The target was a YhzD-like protein from Bacillus, possibly a single domain of it. Its binding site spanned several beta strands and the neighbouring loops.

Target sequence: MEDFKFFIRISFYKGGDMMGQYVLTAFHASGETLLNERIEADNEAEAKAAGEALLKEKKLENSTHRLVNEAGKLILFHR

Starting sequence of the 77-residue helical minibinder: SKEEELRALRHEVDARFGEFVKYKEAGDKKKHAKAKKKLEKAAKKFRKAIKKFPKSSGARQNAEIHLASVLFVLAND

Predicted complex (target, then binder):
């Protein structure tokens, strides 16, 4: 098994609930992790709205961030 | 220093990830494939730099989360 596949399993598939699960990460320019949050939603549109709301609440809209579903699809992105 | 190397490689990964996303969304298959290979190479370098830090260090833990967010997207591509 390649190291990055194992690392991905550890980082994103914690817990047994795969239905409607999304992960939002956000980072400071220093590399500090500012968000590493699990978002549960019924669909992608709700996950996107919830992720955007959380980013706005924390004032992280302009920070590096990524929202991915349980299959690794990128839903929100900022460099 | 190892700290400077880690920071530089994180920035490289972020830049390559941005190019990867740009060409994937544009539907430019040739540039998407090229950007994917460059991102994979950058991610491998970043992972090696991460391993120079103790597992308990905050810098390593933050970098591992950063790398994982990129690798998971790559694995789906």
């Amino acid at each position: 098994m390649e190291d990055f596949k194992f690392f991905i399993r550890i980082s994103f598939y914690k817990g047994g609930d795969m239905m409607g699960q999304y992960v939002l990460t956000a980072f400071h320019a220093s590399g500090e992790t500012l968000l590493n949050e699990r978002i549960e939603a019924d669909n992608e549109a709700e996950a996107k709205a919830a992720g955007e709301a959380l980013l706005k609440e924390k004032k992280l809209e302009n920070s590096t961030h990524r929202l991915v579903n349980e299959a690794g699809k990128l839903i929100l992105f900022h460099r | 220093s190892k700290e400077e190397e880690l920071r530089a490689l994180r920035h490289e990964v972020d830049a390559r990830f941005g190019e990867f996303v740009k060409y994937k969304e544009a539907g430019d298959k040739k540039k998407h494939a090229k950007a994917k290979k460059k991102l994979e190479k950058a991610a491998k370098k970043f992972r090696k730099a991460i391993k120079k830090f103790p597992k308990s260090s905050g810098a390593r833990q933050n970098a591992e989360i950063h790398l994982a967010s990129v690798l998971f997207v790559l694995a789906n591509d």

At the outset, binder helix 1 reached the target loop around Ser30 and a hydrophobic patch at Leu74 and Phe77, while helix 3 ran from target Thr33 past Phe27 to the loop around Gly72. Both helices engaged target Arg66. All structures and outcomes here came from computational predictions rather than measurements. Each design was made from, and compared with, the best one so far, called the parent sequence.

With Ala15Lys and Ser69Gln installed, the first design was predicted to be an inferior binder. Ala15, on helix 1, had only grazed target Arg79, whereas Ser69, on helix 3, had hydrogen-bonded to target Arg66. The variant could not be placed reliably on the target. Lysine may have been repelled by Arg79, or glutamine may have been too long to replace serine, but the two effects could not be separated.

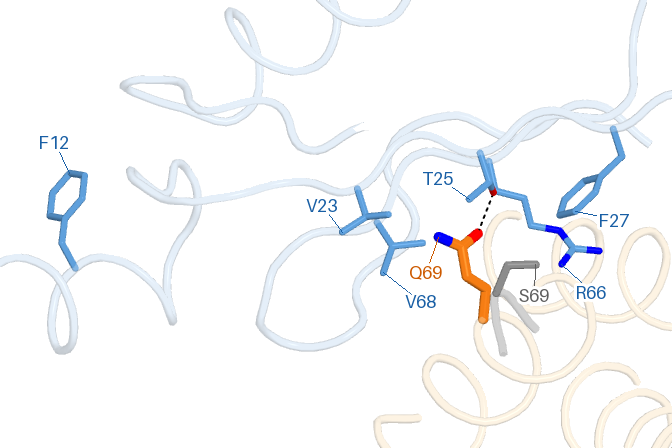
Ser69Gln is shown near target Thr25, Phe27, Arg66 and Val68, with the old side chain gray, the new one orange and target residues blue. Only one of the repeated predictions is pictured each time, with dashes for its possible hydrogen bonds; the text counts only contacts that most of the models share.

His11Val left the binder about as potent as the parent sequence in the prediction. On helix 1, histidine had just brushed target Ala29, and valine made no lasting contact, so little seemed to be lost or gained. His11 stayed.

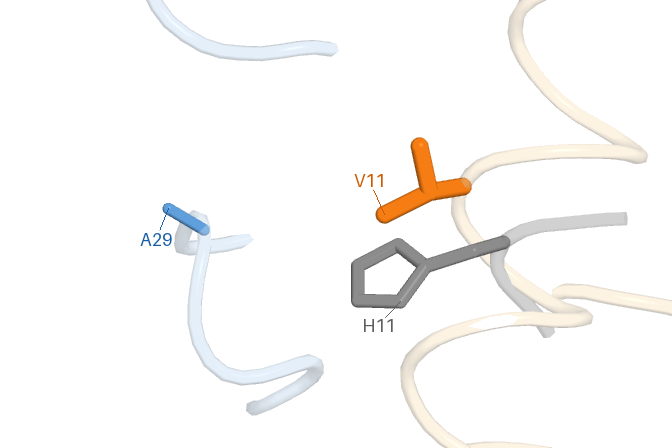
His11Val is shown beside target Ala29.

The Arg7Leu variant seemed, in the model, to bind more strongly than the parent sequence, and it took over that role. Arg7, on helix 1, had lacked a steady partner, while leucine rested against target Ser30. Nearby, binder Arg10 traded its contacts with target Ala29, Ser30 and Gly31 for a hydrogen bond to the His28 backbone, and binder His11 now packed against Ala29 and bonded to its backbone. A compact nonpolar side chain may have seated the helix better on this loop.

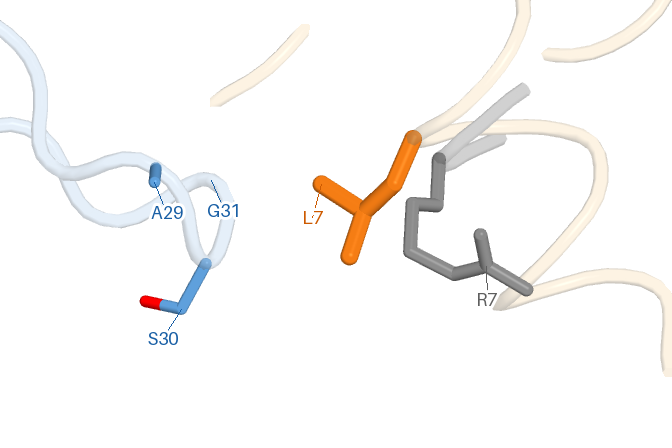
Arg7Leu is shown with target Ala29, Ser30 and Gly31.

The Glu64Tyr variant, built from this new parent sequence, was computed to be the weaker binder. Glu64, on helix 3, had no persistent target contact in that background, and tyrosine only skimmed target Asp3. The backbone of binder His66 gained a hydrogen bond to target Arg66, so the contacts did not explain the decline.

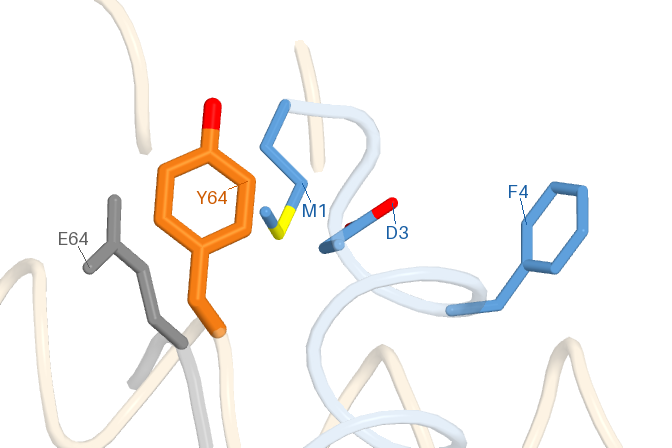
Glu64Tyr is shown with target Met1, Asp3 and Phe4.

With Ala15Tyr and Phe72Tyr in place, the binder was predicted to be inferior. Binder position 15 still only grazed target Arg79, although binder Glu19 gained a salt bridge to that arginine. On helix 3, Tyr72 kept the phenylalanine's contacts with target Ile8, Val68 and Gly72 and added Phe7, but lost Phe12, Glu70 and Ala71. The added hydroxyl may have shifted the ring away from the loop, though either mutation could have been responsible.

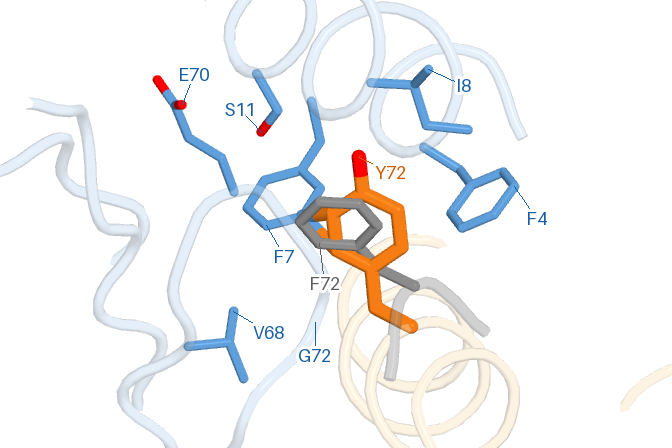
Phe72Tyr is shown with target Phe7, Ile8, Val68, Glu70 and Gly72.

Phe17Arg was predicted to render the binder far less potent. From helix 1, Phe17 had lain against target Arg66, Leu74 and Phe77, and without it no dependable binding arrangement emerged. Arginine probably covered the hydrophobic patch poorly while bringing a positive charge close to that of Arg66.

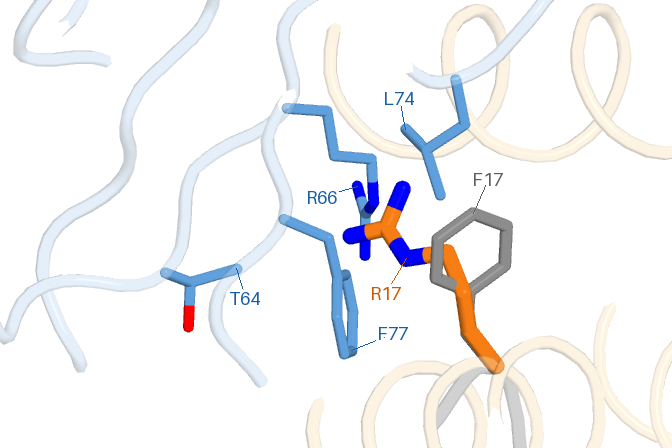
Phe17Arg, laid onto the parent's pose, is shown with target Thr64, Arg66, Leu74 and Phe77.

The Glu64Phe variant appeared, by computation, to bind far less strongly than the parent sequence. Its position on the target was uncertain, even though Glu64 had no steady contact to lose. Since both aromatic replacements fared poorly, this part of helix 3 may prefer a charged, water-exposed side chain to a bulky ring.

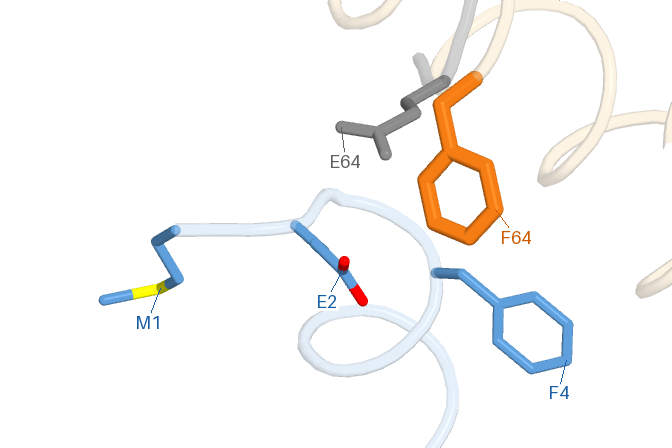
Glu64Phe is shown with target Met1, Glu2 and Phe4.

The Phe72Lys variant was predicted to be the stronger binder by a large margin, and it became the parent sequence, with Leu7 retained. Phenylalanine had touched target Ile8, Phe12, Val68 and the loop from Glu70 to Gly72. Lysine lay along Glu70 and Gly72 and hydrogen-bonded to the Glu70 backbone, while the backbone of binder His66 gained a bond to target Arg66. A long, flexible side chain ending in a hydrogen-bond donor apparently suited this loop better than the broader packing of an aromatic ring.

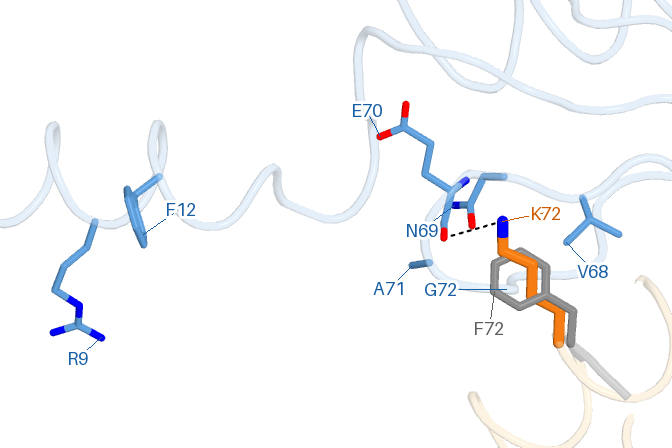
Phe72Lys is shown with target Phe12, Val68, Glu70, Ala71 and Gly72.

With Glu4Ala installed, the binder was predicted to be about equivalent to the parent sequence. Neither side chain, near the start of helix 1, made a lasting contact with the target, which fitted the neutral result. The parent sequence stayed as it was.

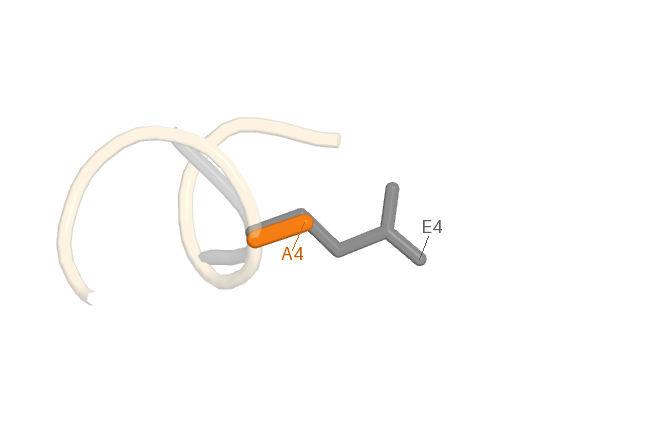
Glu4Ala is shown with no target residue close enough to draw.

Val73Phe made the binder far less potent in the prediction. Val73, on helix 3, had nestled against target Val68 and Leu74, and the variant had no reliable placement. Both side chains are hydrophobic, so size was the likely problem: a ring may not fit where valine sat snugly.

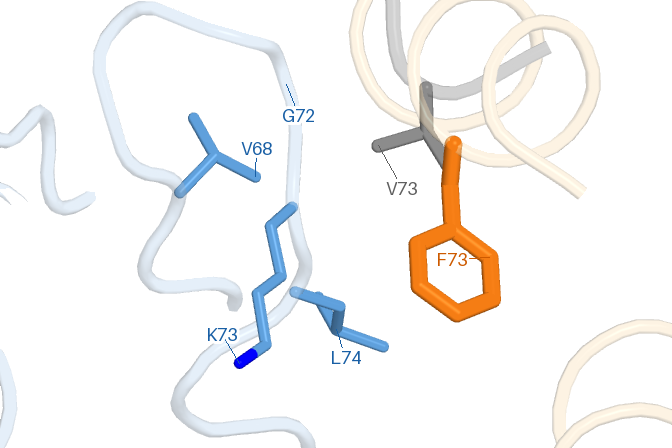
Val73Phe is shown with target Val68, Gly72, Lys73 and Leu74.

The Lys72Thr variant seemed, as modelled, to bind far less strongly than the parent sequence. Threonine only brushed target Gly72, giving up the lysine's packing and hydrogen bond at Glu70. Binder His66 also lost its backbone bond and packing with target Arg66. Although threonine can donate a hydrogen bond, it was probably too short to reach the loop backbone.

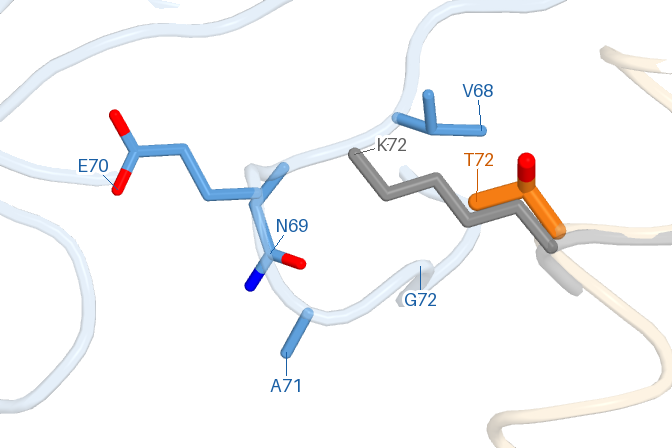
Lys72Thr is shown with target residues Val68 through Gly72.

The variant carrying Asp14Leu and Val21Met was computed to be much the weaker binder. On helix 1, Asp14 had formed a salt bridge with target Arg66, and Val21 had leaned on target Phe77. No trustworthy complex emerged for the variant. Leucine cannot pair with a positive charge, which offered one explanation, but the longer methionine may also have crowded the hydrophobic patch.

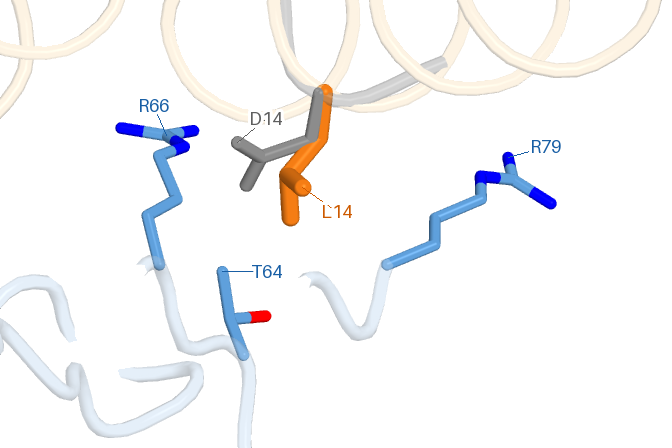
Asp14Leu, laid onto the parent's pose, is shown with target Thr64, Arg66 and Arg79.

With Asp14Gln and Asn62Tyr together, the binder was predicted to be far inferior, and its placement was again uncertain. Glutamine is polar but lacks the charge that had paired with target Arg66. On helix 3, Asn62 had packed against target Glu32 and hydrogen-bonded to Thr33, an arrangement that tyrosine might be too large to keep. Both designs lacking Asp14 pointed to the value of its salt bridge, but neither isolated it.

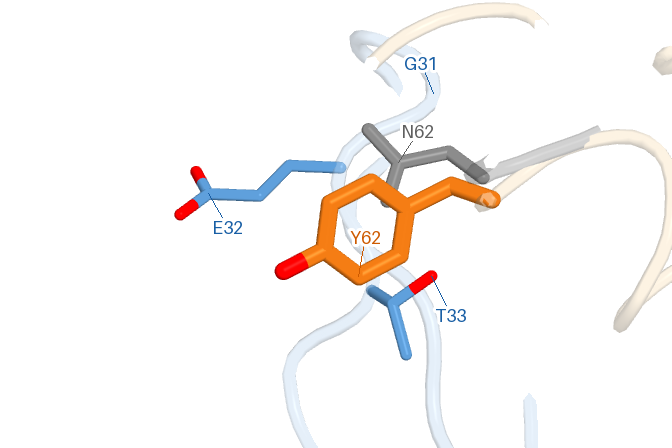
Asn62Tyr, laid onto the parent's pose, is shown with target Gly31, Glu32 and Thr33.

Glu4Ala combined with Phe46Leu was predicted to render the binder more potent, and both mutations entered the parent sequence. Neither position had a steady target contact before or after. Binder Arg10 moved its hydrogen bond from the backbone of target His28 to that of Gly31 and packed there, while binder His11 and His66 lost their packing on target Ala29 and Arg66, respectively. Because Glu4Ala alone had been neutral, the gain seemed to require Phe46Leu, on helix 2. It may have adjusted how the binder's helices fitted together, though the contacts gave no clear explanation.

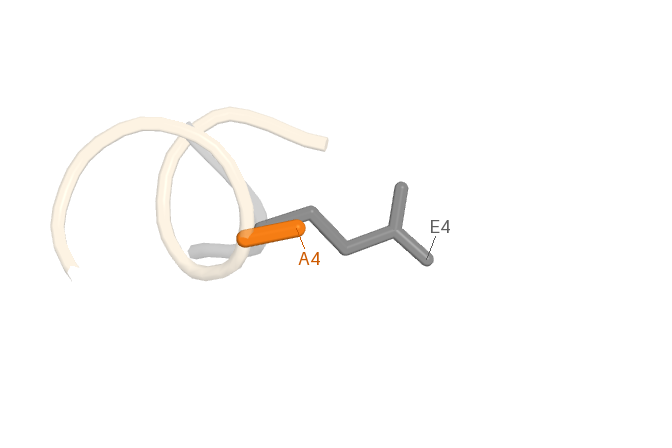
Glu4Ala is shown on the binder, with no target residue near enough to include.

The variant with Val21Tyr and Ser69Phe appeared, in the prediction, to bind far less strongly than the parent sequence. Val21 had touched target Phe77 and Ser69 had bonded to target Arg66, whereas the variant had no well-defined position. Either large ring could have held the surfaces apart, and phenylalanine also lacked the serine's hydroxyl.

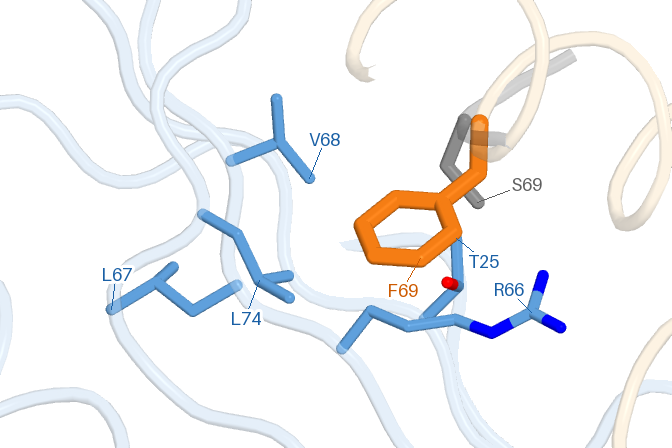
Ser69Phe, laid onto the parent's pose, is shown with target Thr25, Arg66, Val68 and Leu74.

The Ile65Asp variant was modelled as the weaker binder. On helix 3, isoleucine had covered target Phe27, Thr33 and Asn36. Aspartate lost Asn36 but kept the others and added a hydrogen bond to Thr33. Among other shifts, binder His66 lost its hydrogen bonds to target Arg66, and binder Val21 moved from target Phe77 to Leu74. The new bond probably did not repay the cost of placing a charge against Phe27.

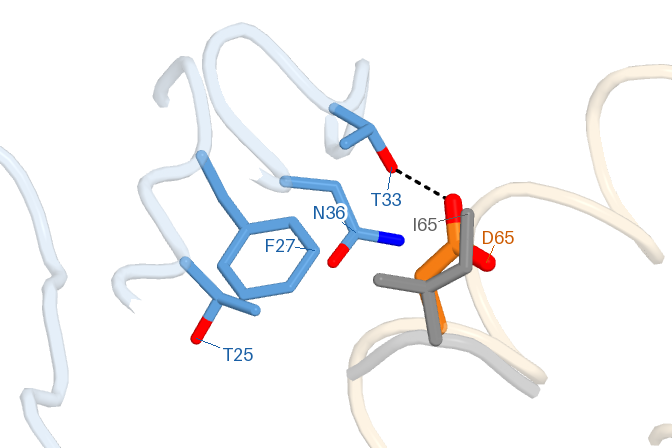
Ile65Asp is shown with target Thr25, Phe27, Thr33 and Asn36.

With Leu7Tyr and Ile65His installed, the binder was expected to be far inferior. Tyr7 exchanged the leucine's packing on target Ser30 for a hydrogen bond to the Ala29 backbone. His65 kept the isoleucine's partners and added a bond to target Thr33. The contacts alone did not account for so large a drop. Polar groups must shed water to bind, so the new bonds may have been poor substitutes for a nonpolar fit at either position.

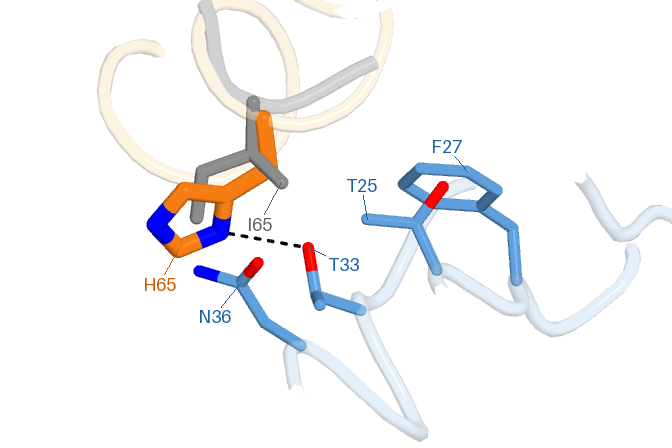
Ile65His is shown with target Thr25, Phe27, Thr33 and Asn36.

Gly58Lys left the binder's predicted potency about equal to that of the parent sequence. Neither residue at this helix 3 position engaged the target steadily, and an added contact between binder Val21 and target Leu74 brought no evident benefit. The mutation was not kept.

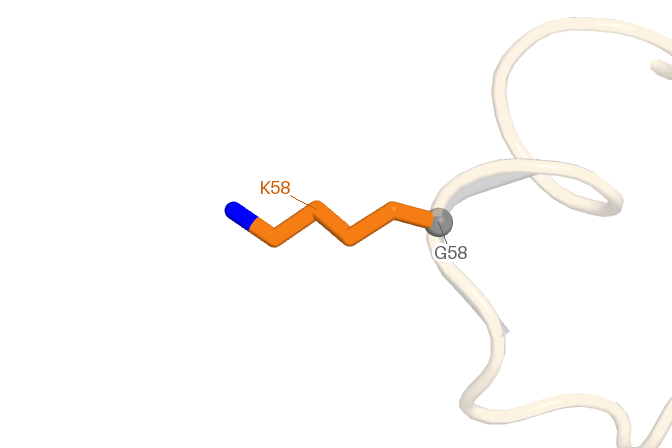
Gly58Lys is shown with no target residue close enough to draw.

The best design overall carried Glu4Ala, Arg7Leu, Phe46Leu and Phe72Lys. It was predicted to bind far better than the starting design, with a confidently modelled interface.

Its sequence: SKEAELLALRHEVDARFGEFVKYKEAGDKKKHAKAKKKLEKAAKKLRKAIKKFPKSSGARQNAEIHLASVLKVLAND

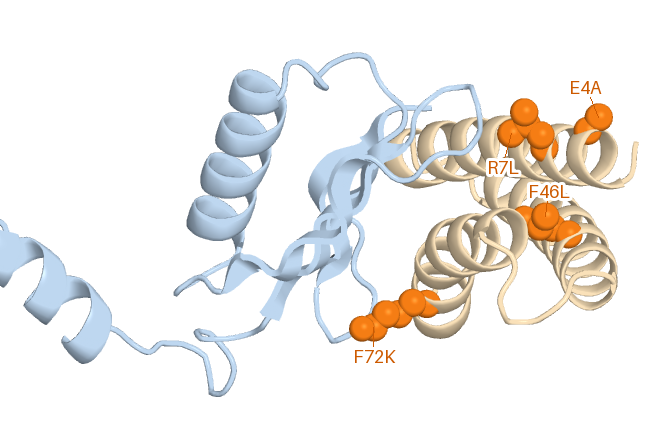
The whole final complex is shown with the target pale blue, the binder pale orange and the side chains that differ from the start as orange spheres.

Taken together, the predictions favored a binder that surrounded target Arg66 with an acidic side chain at position 14, an aromatic ring at 17 and hydrogen bonds from His66 and the small Ser69. Binder Phe17, Val21 and Val73 covered the hydrophobic surface formed by target Val68, Leu74 and Phe77, and nonpolar Ile65 suited target Phe27. Along the target's loops, the preferred binder residues were leucine at 7, against Ser30, and lysine at 72, long enough to reach the Glu70 backbone. Binder Arg10, His11 and Asn62 supplied further hydrogen bonds, and Leu46, tested only alongside Ala4, appeared to help from outside the interface.

The predictions disfavored arginine at binder position 17, aromatic rings at 64 or 73, aspartate at 65 and a short side chain such as threonine at 72. Removing the charge at 14 or enlarging 21 or 69 also looked unfavorable, although that evidence came only from paired mutations. Side chains that matched the local shape and chemistry seemed to matter more to predicted binding than extra contacts did.